Designing a minibinder against a PEGA domain-containing protein

The binder covers a patch of strands and loops on a PEGA domain-containing protein from Streptosporangiaceae. At its centre is a loop bearing methionine, glutamine and leucine, with arginines on either side and the end of the target chain nearby.

Target sequence: MPSLTIALEEGFSGEQVRILLDGEVVFDQADVRTRMQLGMARMLTVEVSPGTHRIQVQVTPQGEPVEMEIDPATAPVVRVSRDVGGLSISASDAPPRYL

Starting binder, 83 residues: MSEEEEKLYAMAAHILFWSMLKKIVKEKGYDLSNPEDREKLKKEIKKVLKFVDKVFPLLGEEPNYEPSEDELEDVVEVLKMAN

Structure prediction before any mutation:
Amino acid sequence: MPSLTIALEEGFSGEQVRILLDGEVVFDQADVRTRMQLGMARMLTVEVSPGTHRIQVQVTPQGEPVEMEIDPATAPVVRVSRDVGGLSISASDAPPRYL
Amino acid sequence: MSEEEEKLYAMAAHILFWSMLKKIVKEKGYDLSNPEDREKLKKEIKKVLKFVDKVFPLLGEEPNYEPSEDELEDVVEVLKMAN
């Protein structure tokens, strides 16, 4: 089964973050903080069926959720960051640059 | 310090962090499926983080430098993927 890597990277400052994959919660944690020395807050890997999946990322207390469709065969790495404009989400075949 | 300089400073710090840990895993021969080796690596992660904080003090967090258990597990999983 293909793997999907979801990295919560820059800009998190103690938010609660919930990640849904095809409508199912796969991550729900309070106090998500980016550690600047790591360039990362959290990372998870989920095994998924082949084909396209929908990911949604929600933050609390404030921020609009972001959502995208992802095919792990072409873009197995999802990066999520937060700035003044809210959440940003992207997917690629590039591994996290630390690997 | 400019915003660009801060980004480069942060990038240098996390490159040092990850490269030191990748070298440690390789040199010690840790089996990251083995619980004992995972616990030894978590101790190394704390030491390397503290060292990186000393080299790059402008990135210091609040007085509590201790990573959570969840953060330590995430770092171990990243290092497992690298090997």

All structures here are generated by modelling, and the effects on binding are predictions drawn from those structures, not measurements.

The binder has three helices. Helix 1 meets target Q37, L38 and Y98, helix 2 and the following loop lie against target R35 to Q37, and helix 3 reaches target R35, R42 and M43. Each candidate is made from the best design so far, called the template, and compared with it. Changed positions always belong to the binder.

1. The change is Y to F at position 65, in the loop, where the tyrosine only grazes target R35. Predicted affinity holds level and the template is kept. The phenylalanine rests against target R35, and the missing hydroxyl appears to matter little.

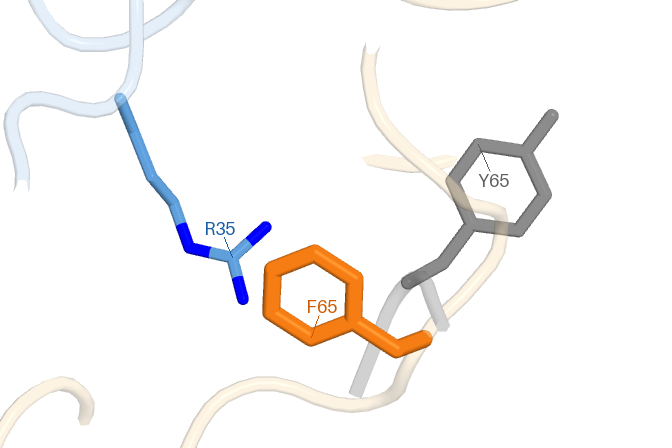
Y to F at position 65 beside target R35, with the old side chain gray, the new one orange and the target blue. Only one of the repeated predictions is pictured each time, with dashes for its possible hydrogen bonds; some don't hold up in repeat predictions, and the text doesn't count them.

2. This candidate combines L to E at position 59, E to T at position 61 and E to A at position 71. Binder L59 lies against target M36 and Q37, binder E61 skims target T34 to Q37, and binder E71 forms a salt bridge with target R35. The modelled interface deteriorates, and the changes are dropped. No reliable pose emerges. Losing a nonpolar contact or a charge pair could each contribute.

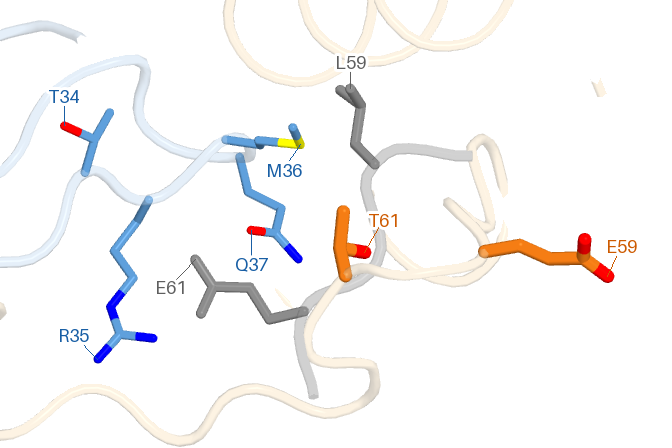
E to T at position 61 and L to E at position 59, with target T34 to Q37.

3. P to A at position 67 replaces a loop proline in faint contact with target R35. No real effect on affinity is expected, so the template stands. Alanine is just as peripheral. Binder H14 loses its backbone-to-backbone hydrogen bond with target Q37, apparently at little cost.

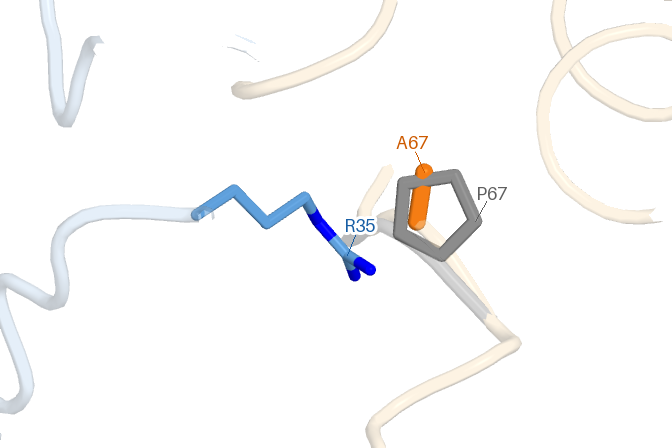
P to A at position 67, near target R35.

4. The changes are F to L at position 17, K to E at position 22 and E to Y at position 71. The old residues respectively touch target L38, hydrogen bond to the backbone of target Y98 and pair with target R35. Predicted affinity falls, and none is retained. The binder cannot be placed with confidence, though removal of the acid at position 71 is again a possible cause.

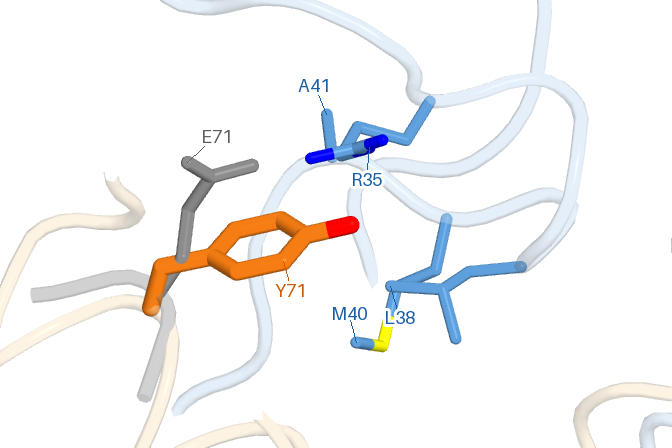
E to Y at position 71, with target R35, L38, M40 and A41.

5. K to V at position 22 comes with D to Y at position 53 and E to D at position 71. In the template these positions bond to the backbone of target Y98, to target Q37 and to target R35. The set is expected to reduce affinity sharply and is discarded. The pose is uncertain. Tyrosine may crowd target Q37, or the shorter acid may fall short of target R35, but the effects cannot be separated.

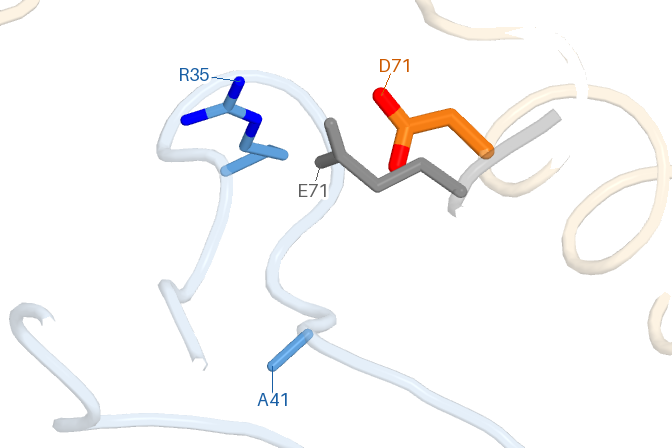
E to D at position 71, with target R35 and A41.

6. This candidate carries A to I at position 13, F to Y at position 17 and D to S at position 53. The alanine scarcely reaches target Q37, the phenylalanine leans on target L38, and the aspartate hydrogen bonds to target Q37. The modelled interface fares about the same, and the template stays. Isoleucine and tyrosine both meet target Q37, and serine preserves the hydrogen bond. Binder V52 and the backbone of binder H14 lose contacts with that glutamine, so gains may offset losses.

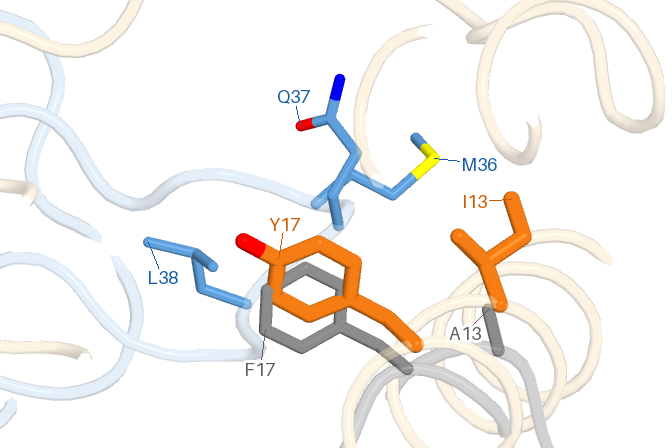
F to Y at position 17 and A to I at position 13, with target M36, Q37 and L38.

7. K to Q at position 22 alters the helix 1 lysine that hydrogen bonds to the backbone of target Y98. Predicted affinity hardly moves, and the change is not adopted. Glutamine settles against target L99 instead, suggesting that neither the positive charge nor the original bond is essential.

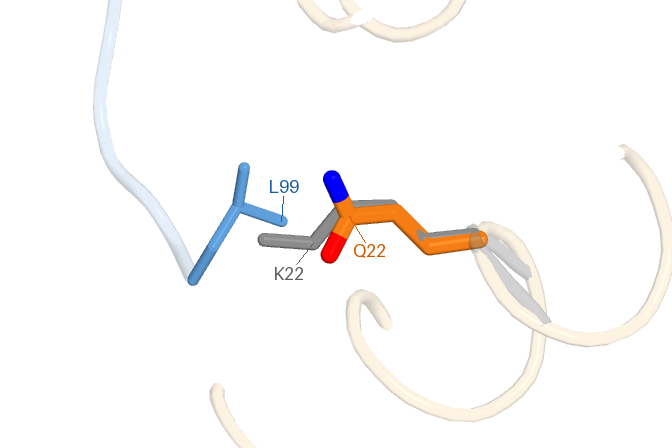
K to Q at position 22 beside target L99, with the old binder laid onto the new pose.

8. A to R at position 13, F to M at position 17 and D to Y at position 74 are made together. The first two old residues sit by target Q37 and L38, while the aspartate bridges to target R42 and hydrogen bonds to the backbone of target M43. The combination is expected to hurt and is set aside. No dependable pose is found. Tyrosine cannot reproduce the aspartate's charge pairing, which is one plausible explanation.

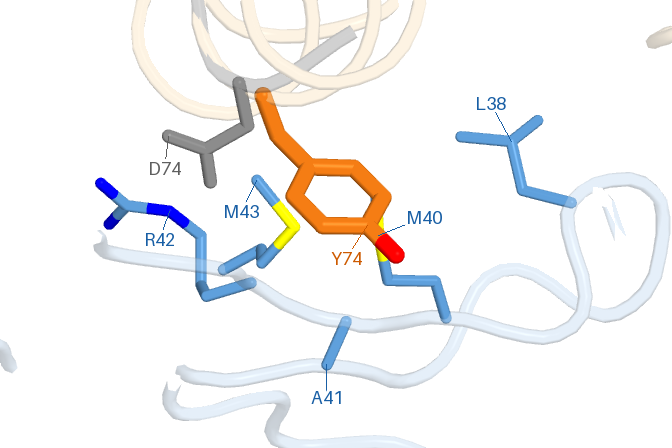
D to Y at position 74 near target R42 and M43, with the variant laid onto the earlier design's pose.

9. E to K at position 77 reverses a charge on helix 3, where the glutamate only brushes target M43. The change is expected to be neutral, leaving the template in place. Lysine makes fuller contact with target M43, but this position seems indifferent to the sign of its charge.

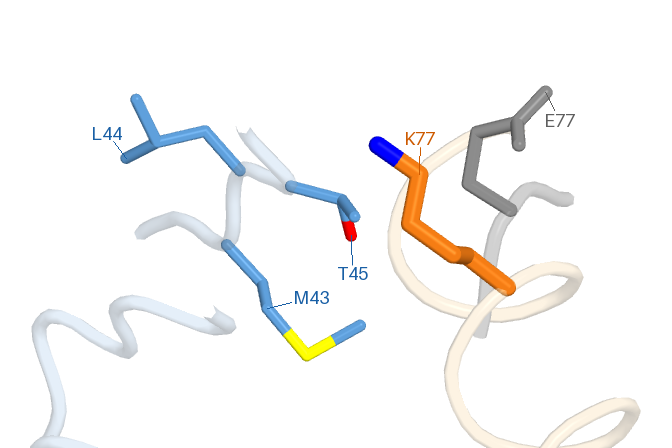
E to K at position 77, with target M43, L44 and T45.

10. E to F at position 71 is made alone, at the helix 3 residue paired with target R35. Predicted affinity falls, so the glutamate stays. The model gives no trustworthy placement. A phenyl ring cannot form a salt bridge, and the result supports the idea that disturbing this pair also contributes in candidates 2, 4 and 5.

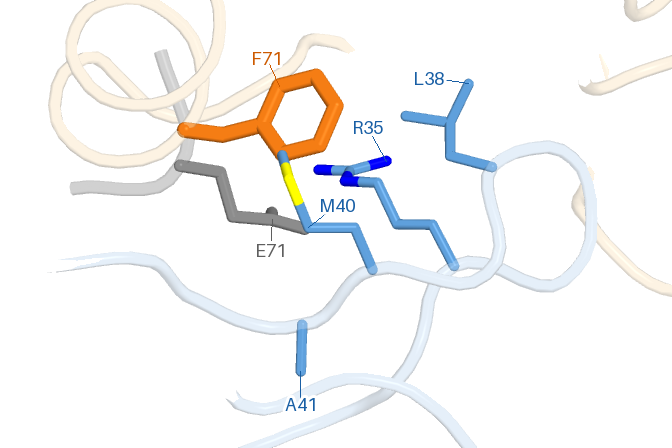
E to F at position 71, with target R35, L38, M40 and A41.

11. H to K at position 14 replaces a helix 1 histidine that lies along target Q37, L38 and G39 and hydrogen bonds to their backbone. The modelled interface improves greatly, and this candidate becomes the template. Lysine gives up those hydrogen bonds but stays against target L38 and forms a salt bridge with target E10. Its long, flexible chain probably suits the site by crossing the leucine to deliver a positive charge to the acid. Elsewhere, binder V75 gains contact with target L38, and binder M81 with target T5.

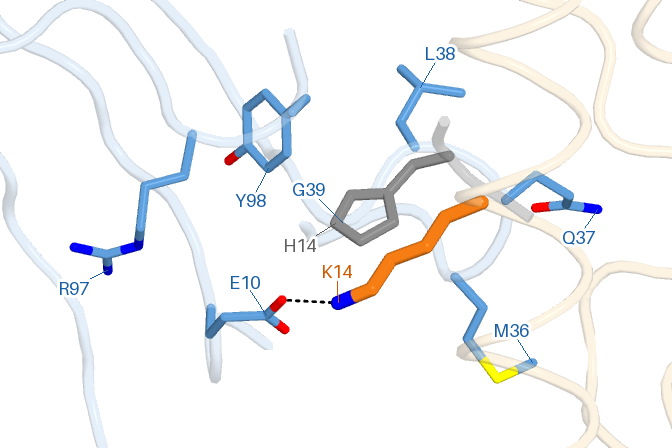
H to K at position 14, with target E10, M36 to G39, R97 and Y98.

12. The changes are K to A at position 14, L to E at position 49 and L to R at position 79. The lysine engages target E10 and L38, binder L49 touches target Q37, and binder L79 has no consistent target partner. Predicted affinity falls steeply, and the template is kept. The pose is unresolved. Alanine cannot pair with target E10, and charges in place of two leucines might also unsettle the binder's helices.

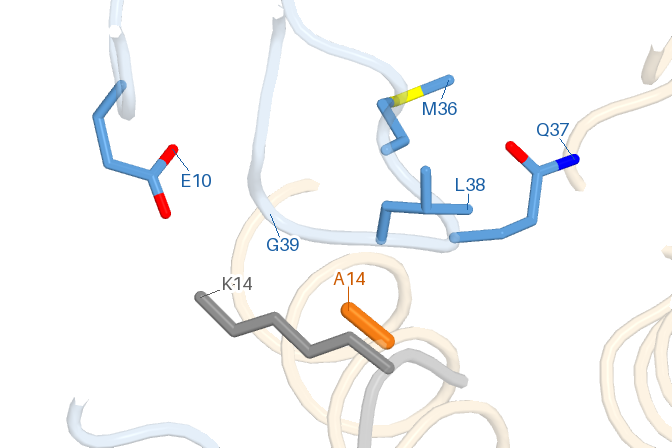
K to A at position 14 near target E10 and L38, with the variant laid onto the earlier design's pose.

13. E to L at position 62 joins E to S at position 71 and D to E at position 74. Both original glutamates pair with target R35, and the aspartate holds target R42 and M43. The modelled interface deteriorates severely, and nothing carries forward. With no credible pose the cause is uncertain, but removing two acidic partners of target R35 is a likely contributor.

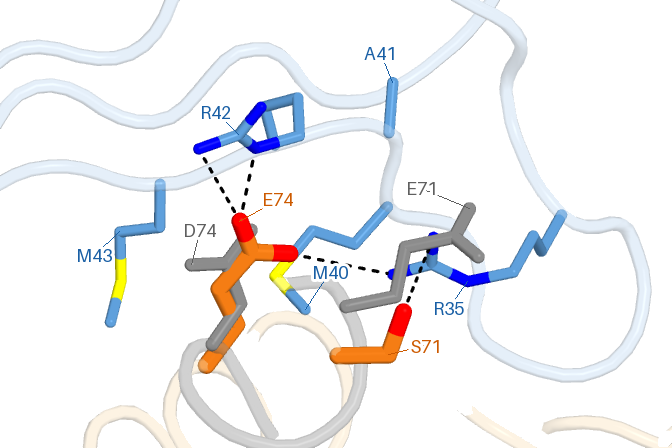
D to E at position 74 and E to S at position 71, with target R35 and M40 to M43.

14. This candidate has D to S at position 53, E to Y at position 77 and V to M at position 78. The aspartate bonds to target Q37, the glutamate skims target M43, and the valine nestles among target M40, M43, Y98 and L99. Predicted affinity is essentially unchanged, and the template stands. Serine keeps the bond, tyrosine hydrogen bonds to target T45, and methionine trades target Y98 for P96. The nonpolar patch seems to accept a larger side chain, though contacts lost by binder W18 and M81 may cancel any gain.

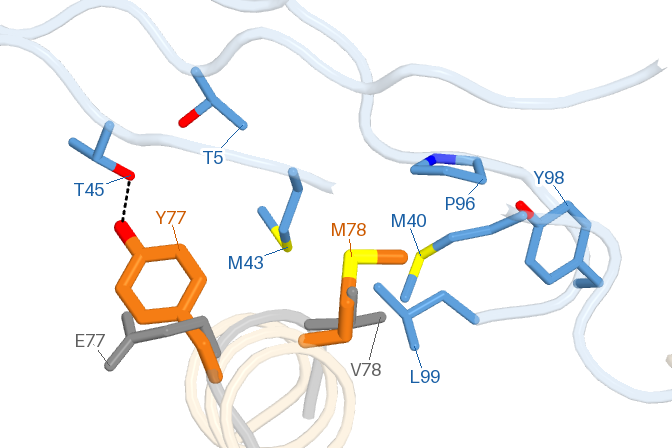
V to M at position 78 and E to Y at position 77, with target M40, M43, T45, P96 and L99.

15. W to F at position 18 is combined with E to D at position 62 and D to E at position 74. The tryptophan touches target L38 and Y98 and hydrogen bonds to that leucine's backbone, while the acids pair with target R35 and R42 respectively. These changes are expected to hurt badly and are dropped. Phenylalanine keeps the packing without the hydrogen bond, and binder D62 loses its target contact. Binder E74 preserves its predecessor's interactions, so the other two changes are the more visible suspects.

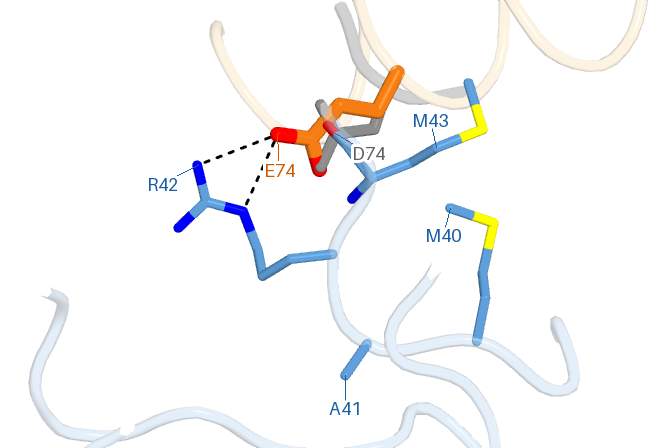
D to E at position 74, with target M40, A41, R42 and M43.

16. L to S at position 49 changes a helix 2 leucine resting on target Q37. It is expected to reduce affinity, so leucine remains. Serine hydrogen bonds to the same glutamine, while binder V75 and M81 lose contact with target L38 and T5 respectively. The new polar bond apparently does not make up for the missing nonpolar bulk.

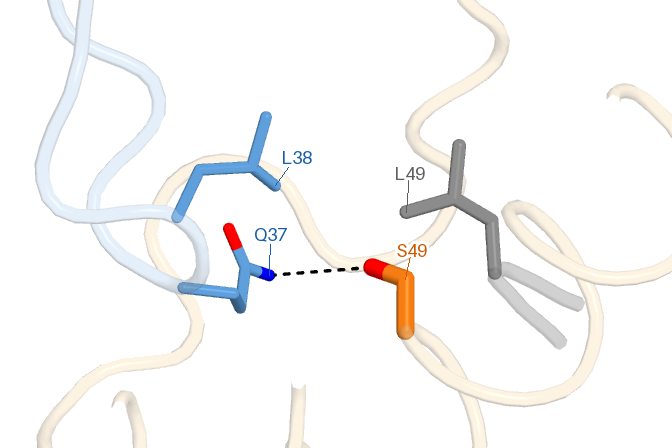
L to S at position 49, with target Q37 and L38.

17. W to F at position 18 now appears alone, at the residue that meets target Y98 and bonds to the backbone of target L38. The modelled interface deteriorates, and tryptophan is retained. Phenylalanine contacts target L38, Y98 and L99 but lacks the indole NH, so the lost hydrogen bond is the likely cause. The larger decline in candidate 15 suggests that at least one of its acid changes adds a cost.

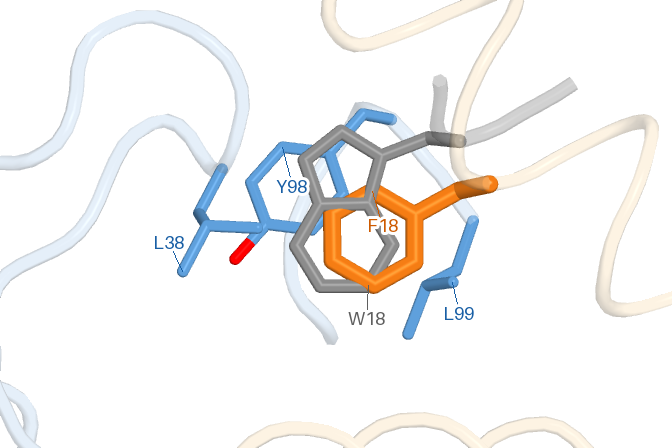
W to F at position 18, with target L38, Y98 and L99.

18. The changes are F to R at position 17, K to E at position 22 and V to A at position 78. The phenylalanine covers target L38, the lysine now just grazes target L99, and the valine sits among target M40, M43, Y98 and L99. Predicted affinity falls a long way, and the set is discarded. Arginine bonds to the backbone of target M36 and Q37, and glutamate pairs with target R97, but alanine reaches only target M43. Binder K14 loses its salt bridge and binder W18 its hydrogen bond, losses that probably outweigh the new polar contacts.

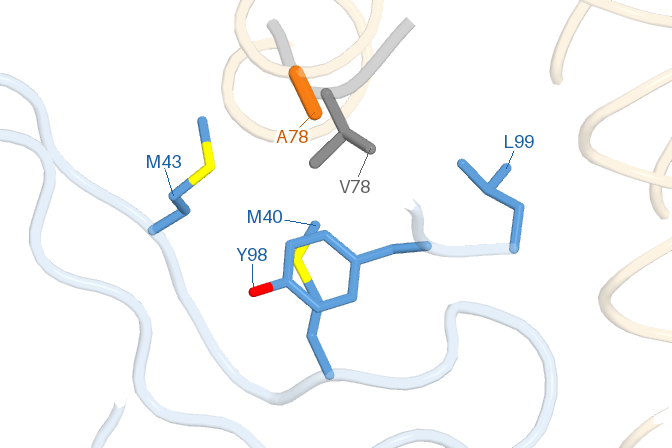
V to A at position 78, with target M40, M43, Y98 and L99.

19. K to R at position 22 comes with D to Q at position 53 and V to A at position 55. The lysine lightly touches target L99, the aspartate hydrogen bonds to target Q37, and the valine has no lasting target contact. The combination is expected to enhance affinity greatly and becomes the template. Arginine only brushes target Y98 and L99, glutamine lacks the hydrogen bond, and alanine stays off the interface. Binder E6, W18 and V52 gain contacts with target M36, M40 and Q37 respectively, hinting at a shift in seating. The changed residues' own contacts do not explain the gain, and none can be credited alone.

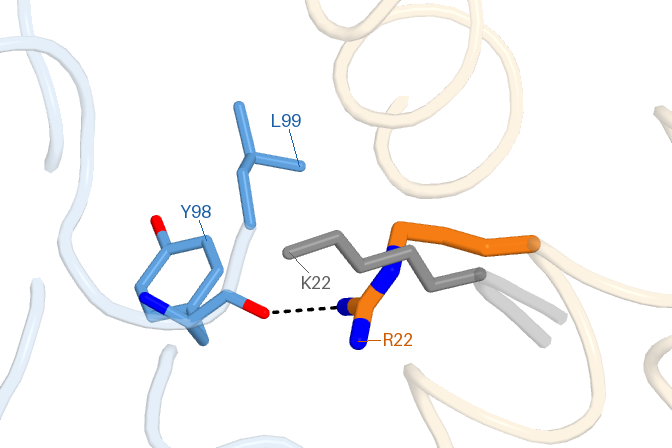
K to R at position 22, with target Y98 and L99.

Candidate 19 is the best design overall, with predicted affinity far above that of the start and a confidently modelled interface. It carries H to K at position 14, K to R at position 22, D to Q at position 53 and V to A at position 55.

Final sequence: MSEEEEKLYAMAAKILFWSMLRKIVKEKGYDLSNPEDREKLKKEIKKVLKFVQKAFPLLGEEPNYEPSEDELEDVVEVLKMAN

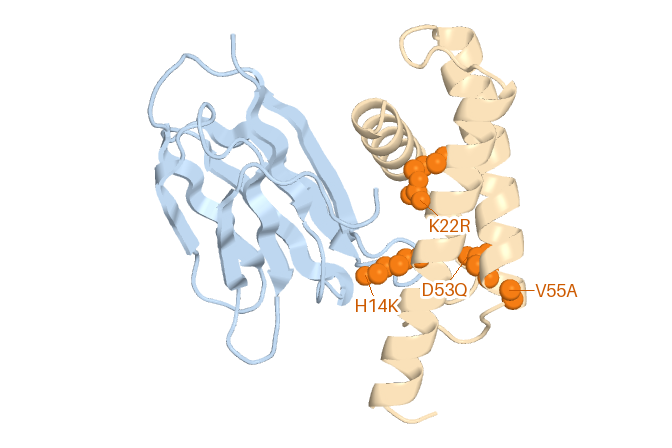
The final complex, with the target pale blue, the binder pale orange and side chains that differ from the start as orange spheres.

The predictions favor a binder that covers the target's nonpolar patch and matches the charges around it. On helix 1, they favor lysine at position 14 to reach target E10, and tryptophan at position 18 to both cover target L38 and bond to its backbone. They also favor leucine at position 49 against target Q37 and glutamate at position 71 facing target R35. Single changes support all four preferences.

Combined changes point more tentatively to glutamate at position 62 for target R33 and R35, aspartate at position 74 for target R42 and M43, an aromatic ring at position 17, and a nonpolar side chain at least as large as valine at position 78. Positions 22, 53, 65, 67 and 77 allow some variation. The predictions disfavor removing the acids that face the target's arginines, shrinking nonpolar contact residues, and gaining new polar bonds at the expense of those made by binder K14 and W18.